# Which substitutions suit a nanobody against an acylglycerol kinase family protein?

The target, an acylglycerol kinase family protein from Jeotgalibaca porci: MLKCFVIINPSSGKIRYKEYLPELTNVLKQKFSEIELVYTEKKGDGIHYGLTTDADTVIVVGGDGTIREVVNGLMQQERVPKLGVIPAGTVNDLARALNIPLHPFKAIAVLKKDTVKYIDVG

The starting nanobody (VHH): QVQLQESGGGLVQPGGSLRLSCAASGSIGVIFVWGWYRQTPGNQRELVATIFSGGSTDYADSLKGRFTISRENAENTVYLQMNSLKPEDTAIYYCKYLQLRLFGHGDAYWGQGTQVTVSS

Modelled complex:
């Protein structure tokens, strides 16, 4: 049973998350049997969610600050889940470095195709 | 594969300074996070500082201002500058390297640790 944890900064970005969340959710339901969505409300929430998640895959919807917080939380765990990013910040330096399209719908399209390219069961 | 070698630990008096180094060999990815951790006997490792490939840094709140993480690009080396050391800073300090991968498992590597002892 594959679990996905989606961490959303609702205050981020030029395109509001509500415009693309239905498409993101639809894609994730095709890949995961369990999906949990949480929203950041204050500085440090990303660290908390990254530290406490037990999911197999973590999707961060946000800008560089949110992604950095989540990764810092994950760094404090012994295990390292799969990490996905839907860029929703102004600069999106981490998404650029990961070669993720900076438009949320295009980033979701990459996520949709991932299982075809990376059938790696470990 | 990445291998990490820490150095710079030792015995120092309270109020003193030490600079830890962590040198990486092997294939270093483009997107990564380096971290320094410390561990006392009977406790879990605690995060001291992180630095991202883009240069952003973060610190444990209690250590901010006394410790500085930095990176030397040409040498694939990260440093931890520790100033105003206190006896409670006595611990084994570990370097961690995390290679970030889109939709894949990240690769995490640990050093063997270097002992820091702060004692008169």
């Amino acid at each position: 049973m594959l679990k996905c944890f989606v961490i959303i900064n609702p205050s981020s970005g030029k395109i509001r998350y509500k415009e693309y969340l239905p498409e993101l959710t639809n894609v994730l339901k095709q890949k995961f049997s369990e999906i949990e969505l949480v929203y950041t409300e204050k500085k440090g929430d990303g660290i908390h969610y990254g530290l406490t998640t037990d999911a197999d895959t973590v999707i961060v919807v946000g800008g560089d600050g949110t992604i950095r917080e989540v990764v810092n939380g994950l760094m404090q765990q012994e295990r390292v889940p799969k990490l996905g990013v839907i860029p929703a910040g102004t600069v999106n330096d981490l998404a650029r470095a990961l070669n993720i399209p900076l438009h949320p719908f295009k980033a979701i399209a990459v996520l949709k195709k991932d299982t075809v390219k990376y059938i790696d069961v470990g | 594969q990445v291998q990490l070698q820490e150095s710079g630990g030792g015995l120092v008096q309270p109020g003193g300074s030490l600079r830890l180094s962590c040198a990486a060999s092997g294939s270093i990815g483009v997107i990564f996070v380096w971290g320094w951790y410390r561990q006392t006997p009977g406790n879990q490792r605690e995060l001291v500082a992180t630095i991202f490939s883009g240069g952003s840094t973060d610190y444990a709140d209690s250590l901010k201002g006394r410790f500085t993480i930095s990176r030397e690009n040409a040498e694939n080396t990260v440093y931890l500058q520790m100033n105003s050391l206190k006896p409670e800073d006595t611990a084994i300090y570990y370097c961690k390297y995390l290679q970030l991968r889109l939709f894949g498992h990240g690769d995490a590597y640990w050093g063997q640790g270097t002992q820091v002892t702060v004692s008169s």

The site spans helices, strands and loops. The binder's CDR2 meets the target helix carrying Arg68, Val71 and Asn72, while CDR1, framework and CDR3 residues surround target Met75. CDR3 continues past target Val80 and pairs, backbone to backbone, with the target strand at Leu83.

All structures and outcomes here are computed, and none is measured in a laboratory. Each mutant is compared with the template, meaning the best design so far. Numbering is sequential along each chain and follows no antibody scheme.

## Lys96→Phe and Leu98→Ile

Might a mutant with Lys96→Phe and Leu98→Ile in CDR3 bind more poorly?

Yes, poorer binding is expected. In the template, both binder residues lie against target Met75, with the lysine hydrogen-bonding to its backbone and the leucine also reaching target Val80. Phenylalanine's side chain cannot make that bond, but the mutant cannot be placed reliably on the target, and neither substitution can be blamed alone.

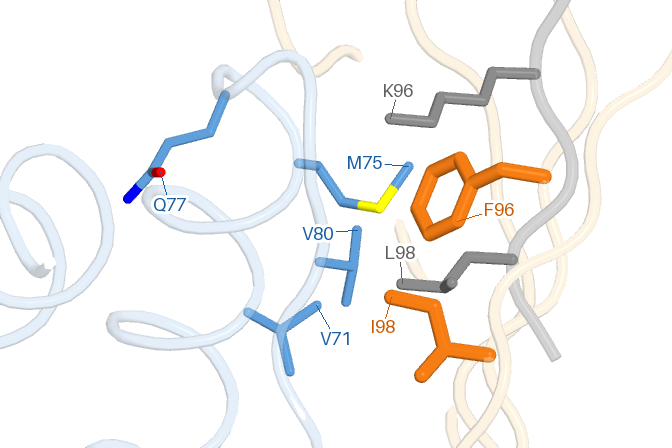
Lys96→Phe and Leu98→Ile near target Met75 and Val80, with old side chains gray, new ones orange and target residues blue. Dashes in these pictures mark polar contacts in a single prediction; some don't hold up in repeat predictions, and the text doesn't count them.

## Gly104→Ala and Gly106→Gln

Are Gly104→Ala and Gly106→Gln in CDR3 good or bad for binding?

Good, by prediction, and both enter the template. The glutamine rests on target Val80, which glycine only grazed, while the alanine stays marginal. Binder His105 loses its hydrogen bond to that valine's backbone. Added packing or a stiffer loop may outweigh the loss.

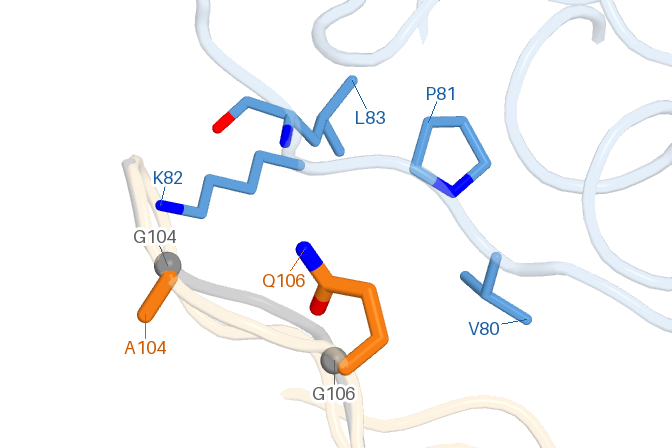
Gly104→Ala and Gly106→Gln beside target Val80, Pro81, Lys82 and Leu83.

## Phe52→Tyr

Which label fits Phe52→Tyr in CDR2: beneficial, detrimental or neutral?

Detrimental to predicted binding. Phenylalanine covers target Arg68, Val71 and Asn72. Tyrosine hydrogen-bonds to the arginine's backbone and reaches target Leu94, but leaves the valine and asparagine. The new bond apparently fails to repay the lost packing.

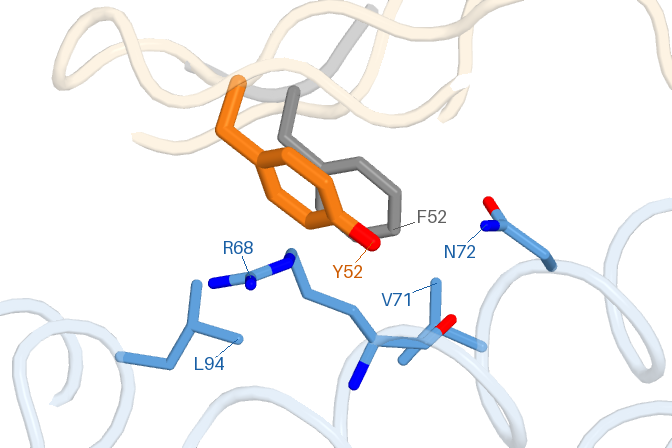
Phe52→Tyr among target Arg68, Val71, Asn72 and Leu94.

## Phe52→Pro and Ala104→Leu

Is binding tighter or looser after Phe52→Pro in CDR2 and Ala104→Leu in CDR3?

Far looser, as modelled, and no dependable arrangement of the complex emerges. Proline removes the ring that lies on the target helix and may distort CDR2, although the bulkier leucine could share the blame.

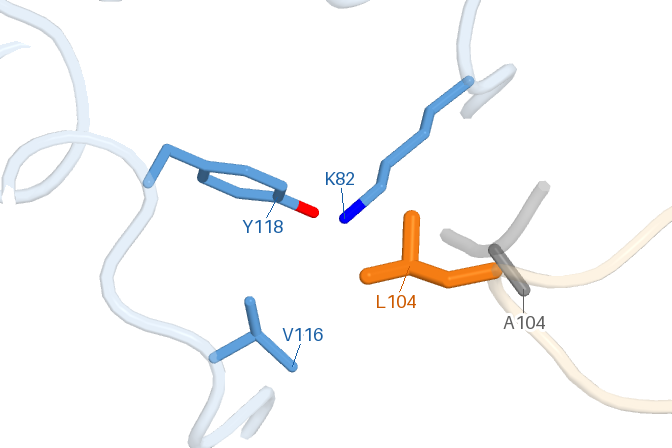
Ala104→Leu near target Lys82, Val116 and Tyr118, with the mutant overlaid on the template's pose.

## Phe103→Leu

Does Phe103→Leu in CDR3 raise predicted binding?

It does, and the template takes it. Leucine keeps the backbone hydrogen bond with target Leu83 and the contacts with target Gly84 and Leu111, giving up target Ile59. No new contact explains the gain, so a smaller hydrophobic side chain may simply fit more comfortably.

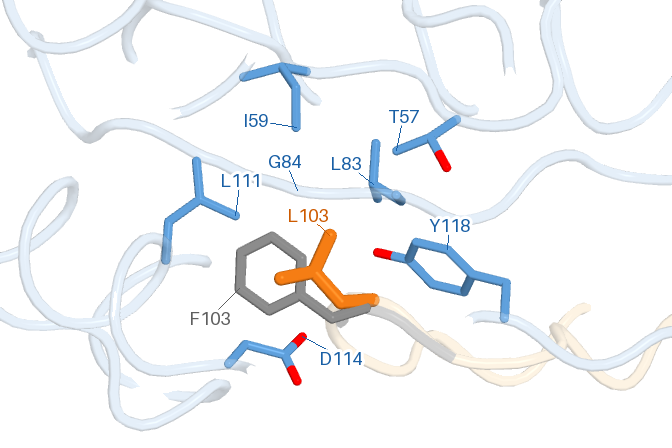
Phe103→Leu among target Ile59, Leu83, Gly84 and Leu111.

## Leu102→Phe

How does the CDR3 mutant Leu102→Phe stack up against the template?

Roughly level in computed binding, so leucine stays. The ring retains target Gly84 and Ile100 and adds target Val110, and binder Tyr37 gains a hydrogen bond to the backbone of target Met75. These extra contacts bring no clear advantage.

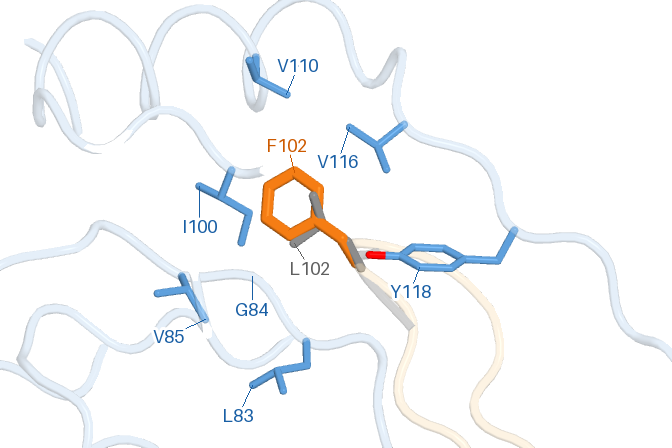
Leu102→Phe beside target Gly84, Ile100 and Val110.

## Gln106→Arg

Would Gln106→Arg in CDR3 be expected to weaken binding?

Yes, weaker binding is predicted. Both side chains lean on target Val80, so the contacts leave this unexplained. One possibility is that a positive charge sits poorly near target Arg79 and Lys82.

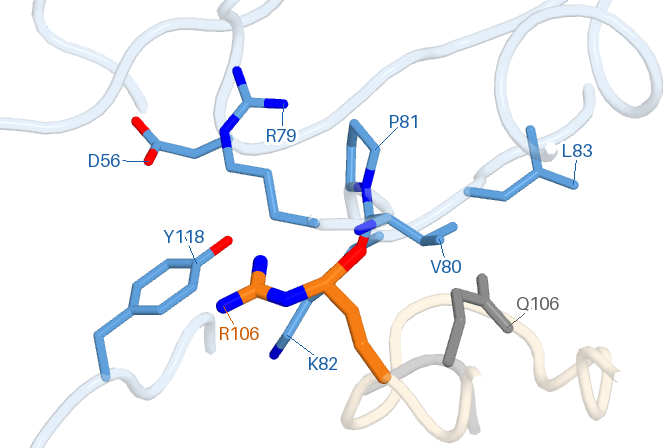
Gln106→Arg near target Arg79, Val80 and Lys82.

## Arg101→Phe and Gln106→Trp

Good or bad for binding: Arg101→Phe with Gln106→Trp in CDR3?

Bad, according to the prediction. Where arginine merely brushed target Leu83, phenylalanine meets target Val116 and Tyr118, and tryptophan spreads from target Val80 onto Lys82 and Leu83. The nanobody shifts, however, and its Ile31 loses target Ala97 and Leu98. The two large rings may win their contacts at the expense of the overall fit.

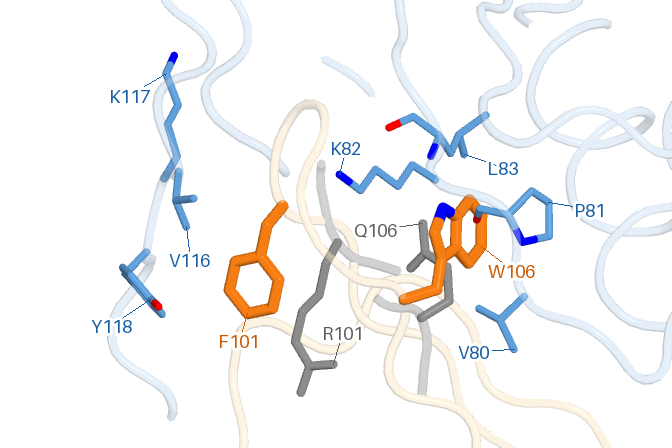
Arg101→Phe and Gln106→Trp with target Val80, Lys82, Leu83, Val116 and Tyr118.

## Phe52→Met

Is Phe52→Met in CDR2 beneficial, detrimental or neutral?

It is computed to be detrimental. Methionine keeps target Arg68 and Val71 but misses target Asn72 and Leu94, which the ring touches in this template. Binder Asp58 also loses its salt bridge to that arginine. A flat, rigid ring may both cover the helix and steady its neighbors.

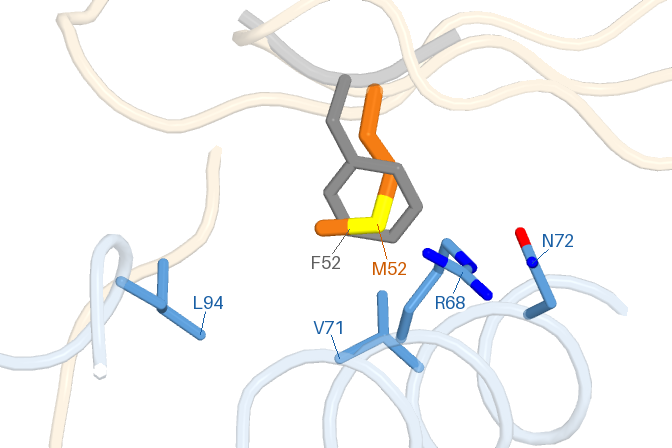
Phe52→Met among target Arg68, Val71, Asn72 and Leu94.

## Ser56→Glu

Tighter or looser binding after Ser56→Glu in CDR2?

Neither, really, in the prediction, and serine stays. Glutamate keeps serine's contact with target Arg68 and adds a salt bridge to it. Binder Asp58 already pairs with that arginine, so a second acid may gain little beyond the cost of shedding water.

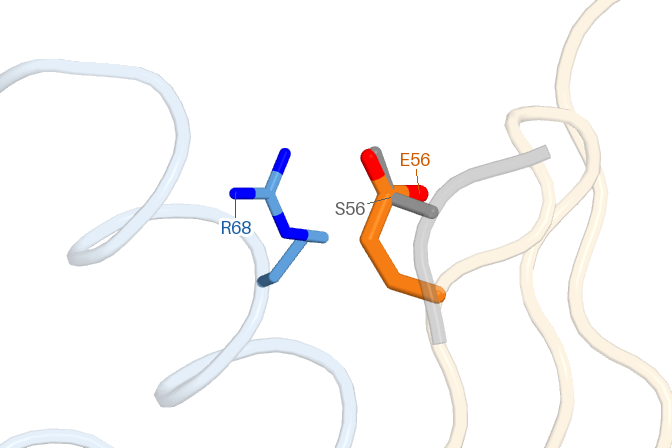
Ser56→Glu beside target Arg68.

## Leu103→Ile

Does Leu103→Ile in CDR3 strengthen binding?

It doesn't; predicted binding falls. The backbone bond to target Leu83 and the contact with target Leu111 survive, but packing against target Gly84 goes. Isoleucine branches closer to the backbone than leucine, which probably suits this strand less well.

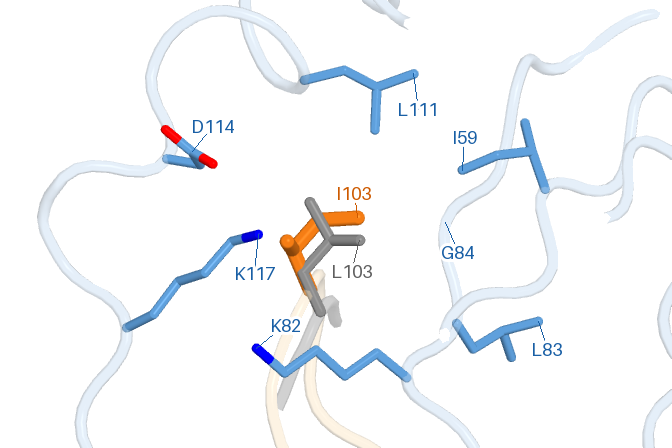
Leu103→Ile near target Leu83, Gly84 and Leu111.

## Gly54→Thr

Where does the CDR2 mutant Gly54→Thr stand against the template?

Ahead of it on modelled binding, so it becomes the template. Glycine has no lasting contact with the target, whereas threonine reaches target Leu94. Its methyl group plausibly covers hydrophobic surface that was going unused.

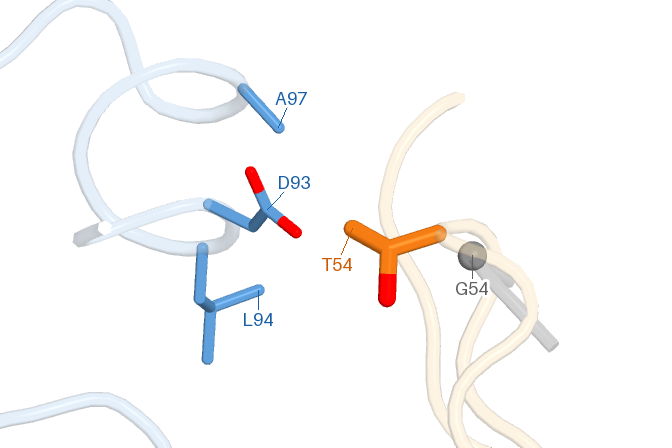
Gly54→Thr beside target Asp93, Leu94 and Ala97.

## Leu102→Ile and Leu103→Val

Might Leu102→Ile with Leu103→Val in CDR3 make binding poorer?

Yes, far poorer binding is expected. Isoleucine touches target Leu98 and Ile100, as leucine does in this template. Valine keeps the backbone bond with target Leu83 but loses target Gly84, Leu111 and Asp114. Elsewhere, binder Asp61 loses a salt bridge to target Lys43. The short, early-branching valine is the likelier cause, though it is not tested alone.

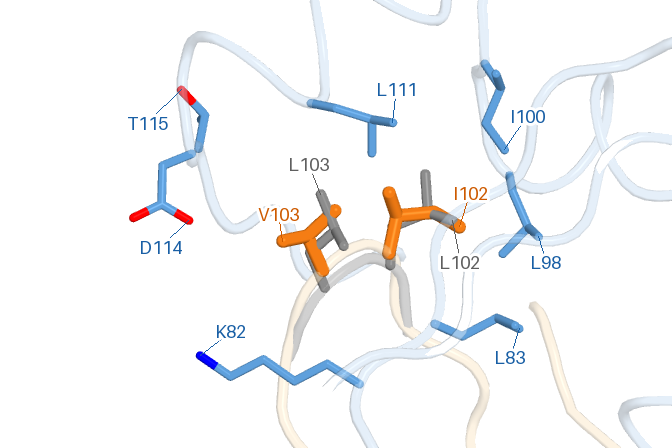
Leu102→Ile and Leu103→Val among target Leu83, Leu98, Ile100, Leu111 and Asp114.

## Ala108→Tyr

Is Ala108→Tyr in CDR3 good or bad for binding?

Bad, as computed. Alanine scarcely reaches target Val80, while tyrosine settles on it and hydrogen-bonds to the backbone of target Glu78. Meanwhile, binder Val33 leaves target Val71, and binder Tyr37 loses a hydrogen bond to the backbone of target Asn72. Bulk here may lever the nanobody away from the helix.

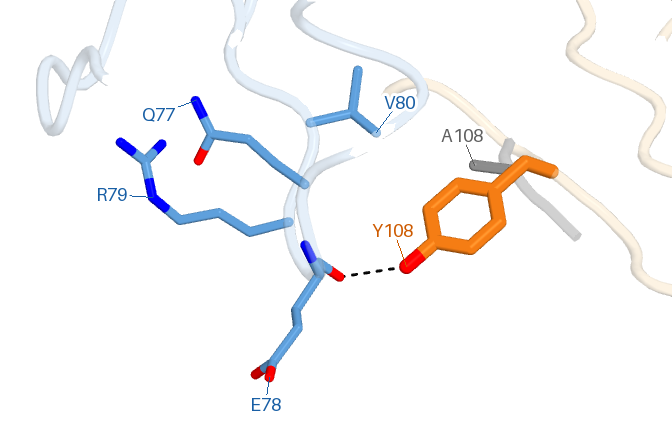
Ala108→Tyr near target Glu78, Arg79 and Val80.

## Gln99→Ser and Gln106→Asn

Beneficial, detrimental or neutral: which describes Gln99→Ser with Gln106→Asn in CDR3?

Detrimental, the prediction says. Binder position 99 makes no consistent target contact either way. Asparagine stays on target Val80 and adds a hydrogen bond to the backbone of target Pro81, but binder Val33 and Leu100 both lose target Val71. Either shorter side chain could be reshaping the loop.

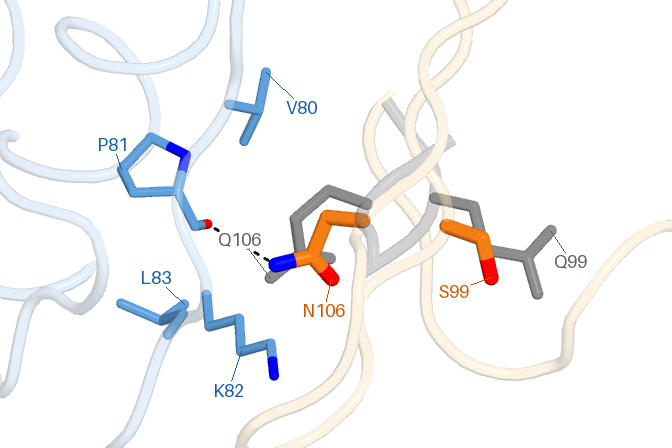
Gln99→Ser and Gln106→Asn with target Val80, Pro81, Lys82 and Leu83.

## Leu102→Phe and Ala108→Gly

Do Leu102→Phe and Ala108→Gly in CDR3 make binding tighter or looser?

Tighter, by prediction, and both are kept. Phenylalanine holds target Ile100 and trades target Leu98 for Gly84 and Val110, while glycine gives up alanine's faint touch on target Val80. Since Leu102→Phe alone is neutral in an earlier template, the room or flexibility from glycine may matter, but its share is not isolated.

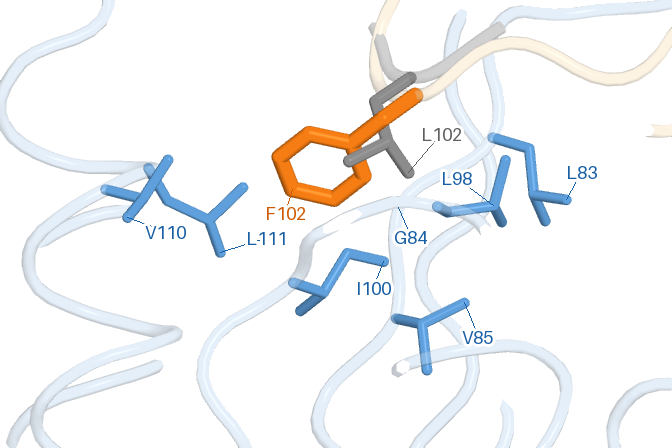
Leu102→Phe among target Gly84, Leu98, Ile100 and Val110.

## The substitutions together

The best design carries Gly54→Thr, Leu102→Phe, Phe103→Leu, Gly104→Ala, Gly106→Gln and Ala108→Gly. It is predicted to bind far better than the starting nanobody, and its interface is modelled with confidence.

Its sequence: QVQLQESGGGLVQPGGSLRLSCAASGSIGVIFVWGWYRQTPGNQRELVATIFSTGSTDYADSLKGRFTISRENAENTVYLQMNSLKPEDTAIYYCKYLQLRFLAHQDGYWGQGTQVTVSS

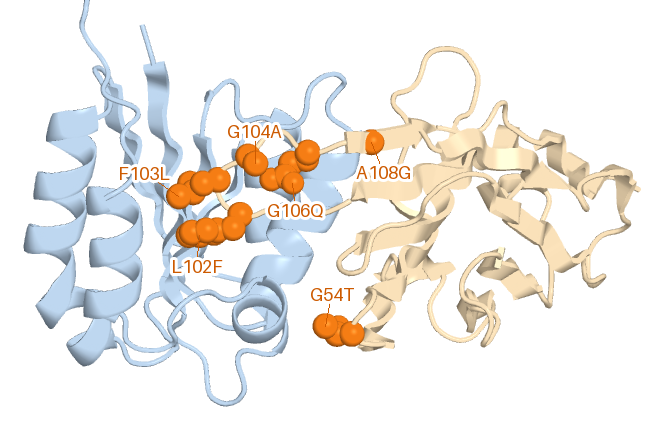
The final complex, with the target pale blue, the binder pale orange and side chains that differ from the start as orange spheres.

## What does this target want from a binder?

Along the target helix from Arg68 to Asn72, the predictions favor a plain aromatic ring at binder position 52, flanked by polar contacts from binder Thr50 and Asp58, with binder Thr54 reaching over to target Leu94. Around target Met75, they favor keeping the binder's Lys96 and Leu98 pair, alongside its Val33 and Tyr37.

At the target strand, they favor leucine at binder position 103, where it combines a backbone bond to target Leu83 with packing against target Gly84 and Leu111. Binder position 102 accepts leucine or phenylalanine. The binder's Ala104 with Gln106, and its Phe102 with Gly108, are favored as pairs.

In the binder, the predictions argue against tyrosine or methionine at 52, branching close to the backbone at 103, arginine at 106 and tyrosine at 108. Proline at 52 and large rings at 101 and 106 are suspect too, though seen only in double mutants. A new hydrogen bond tends not to pay when existing packing on the target helix is lost with it.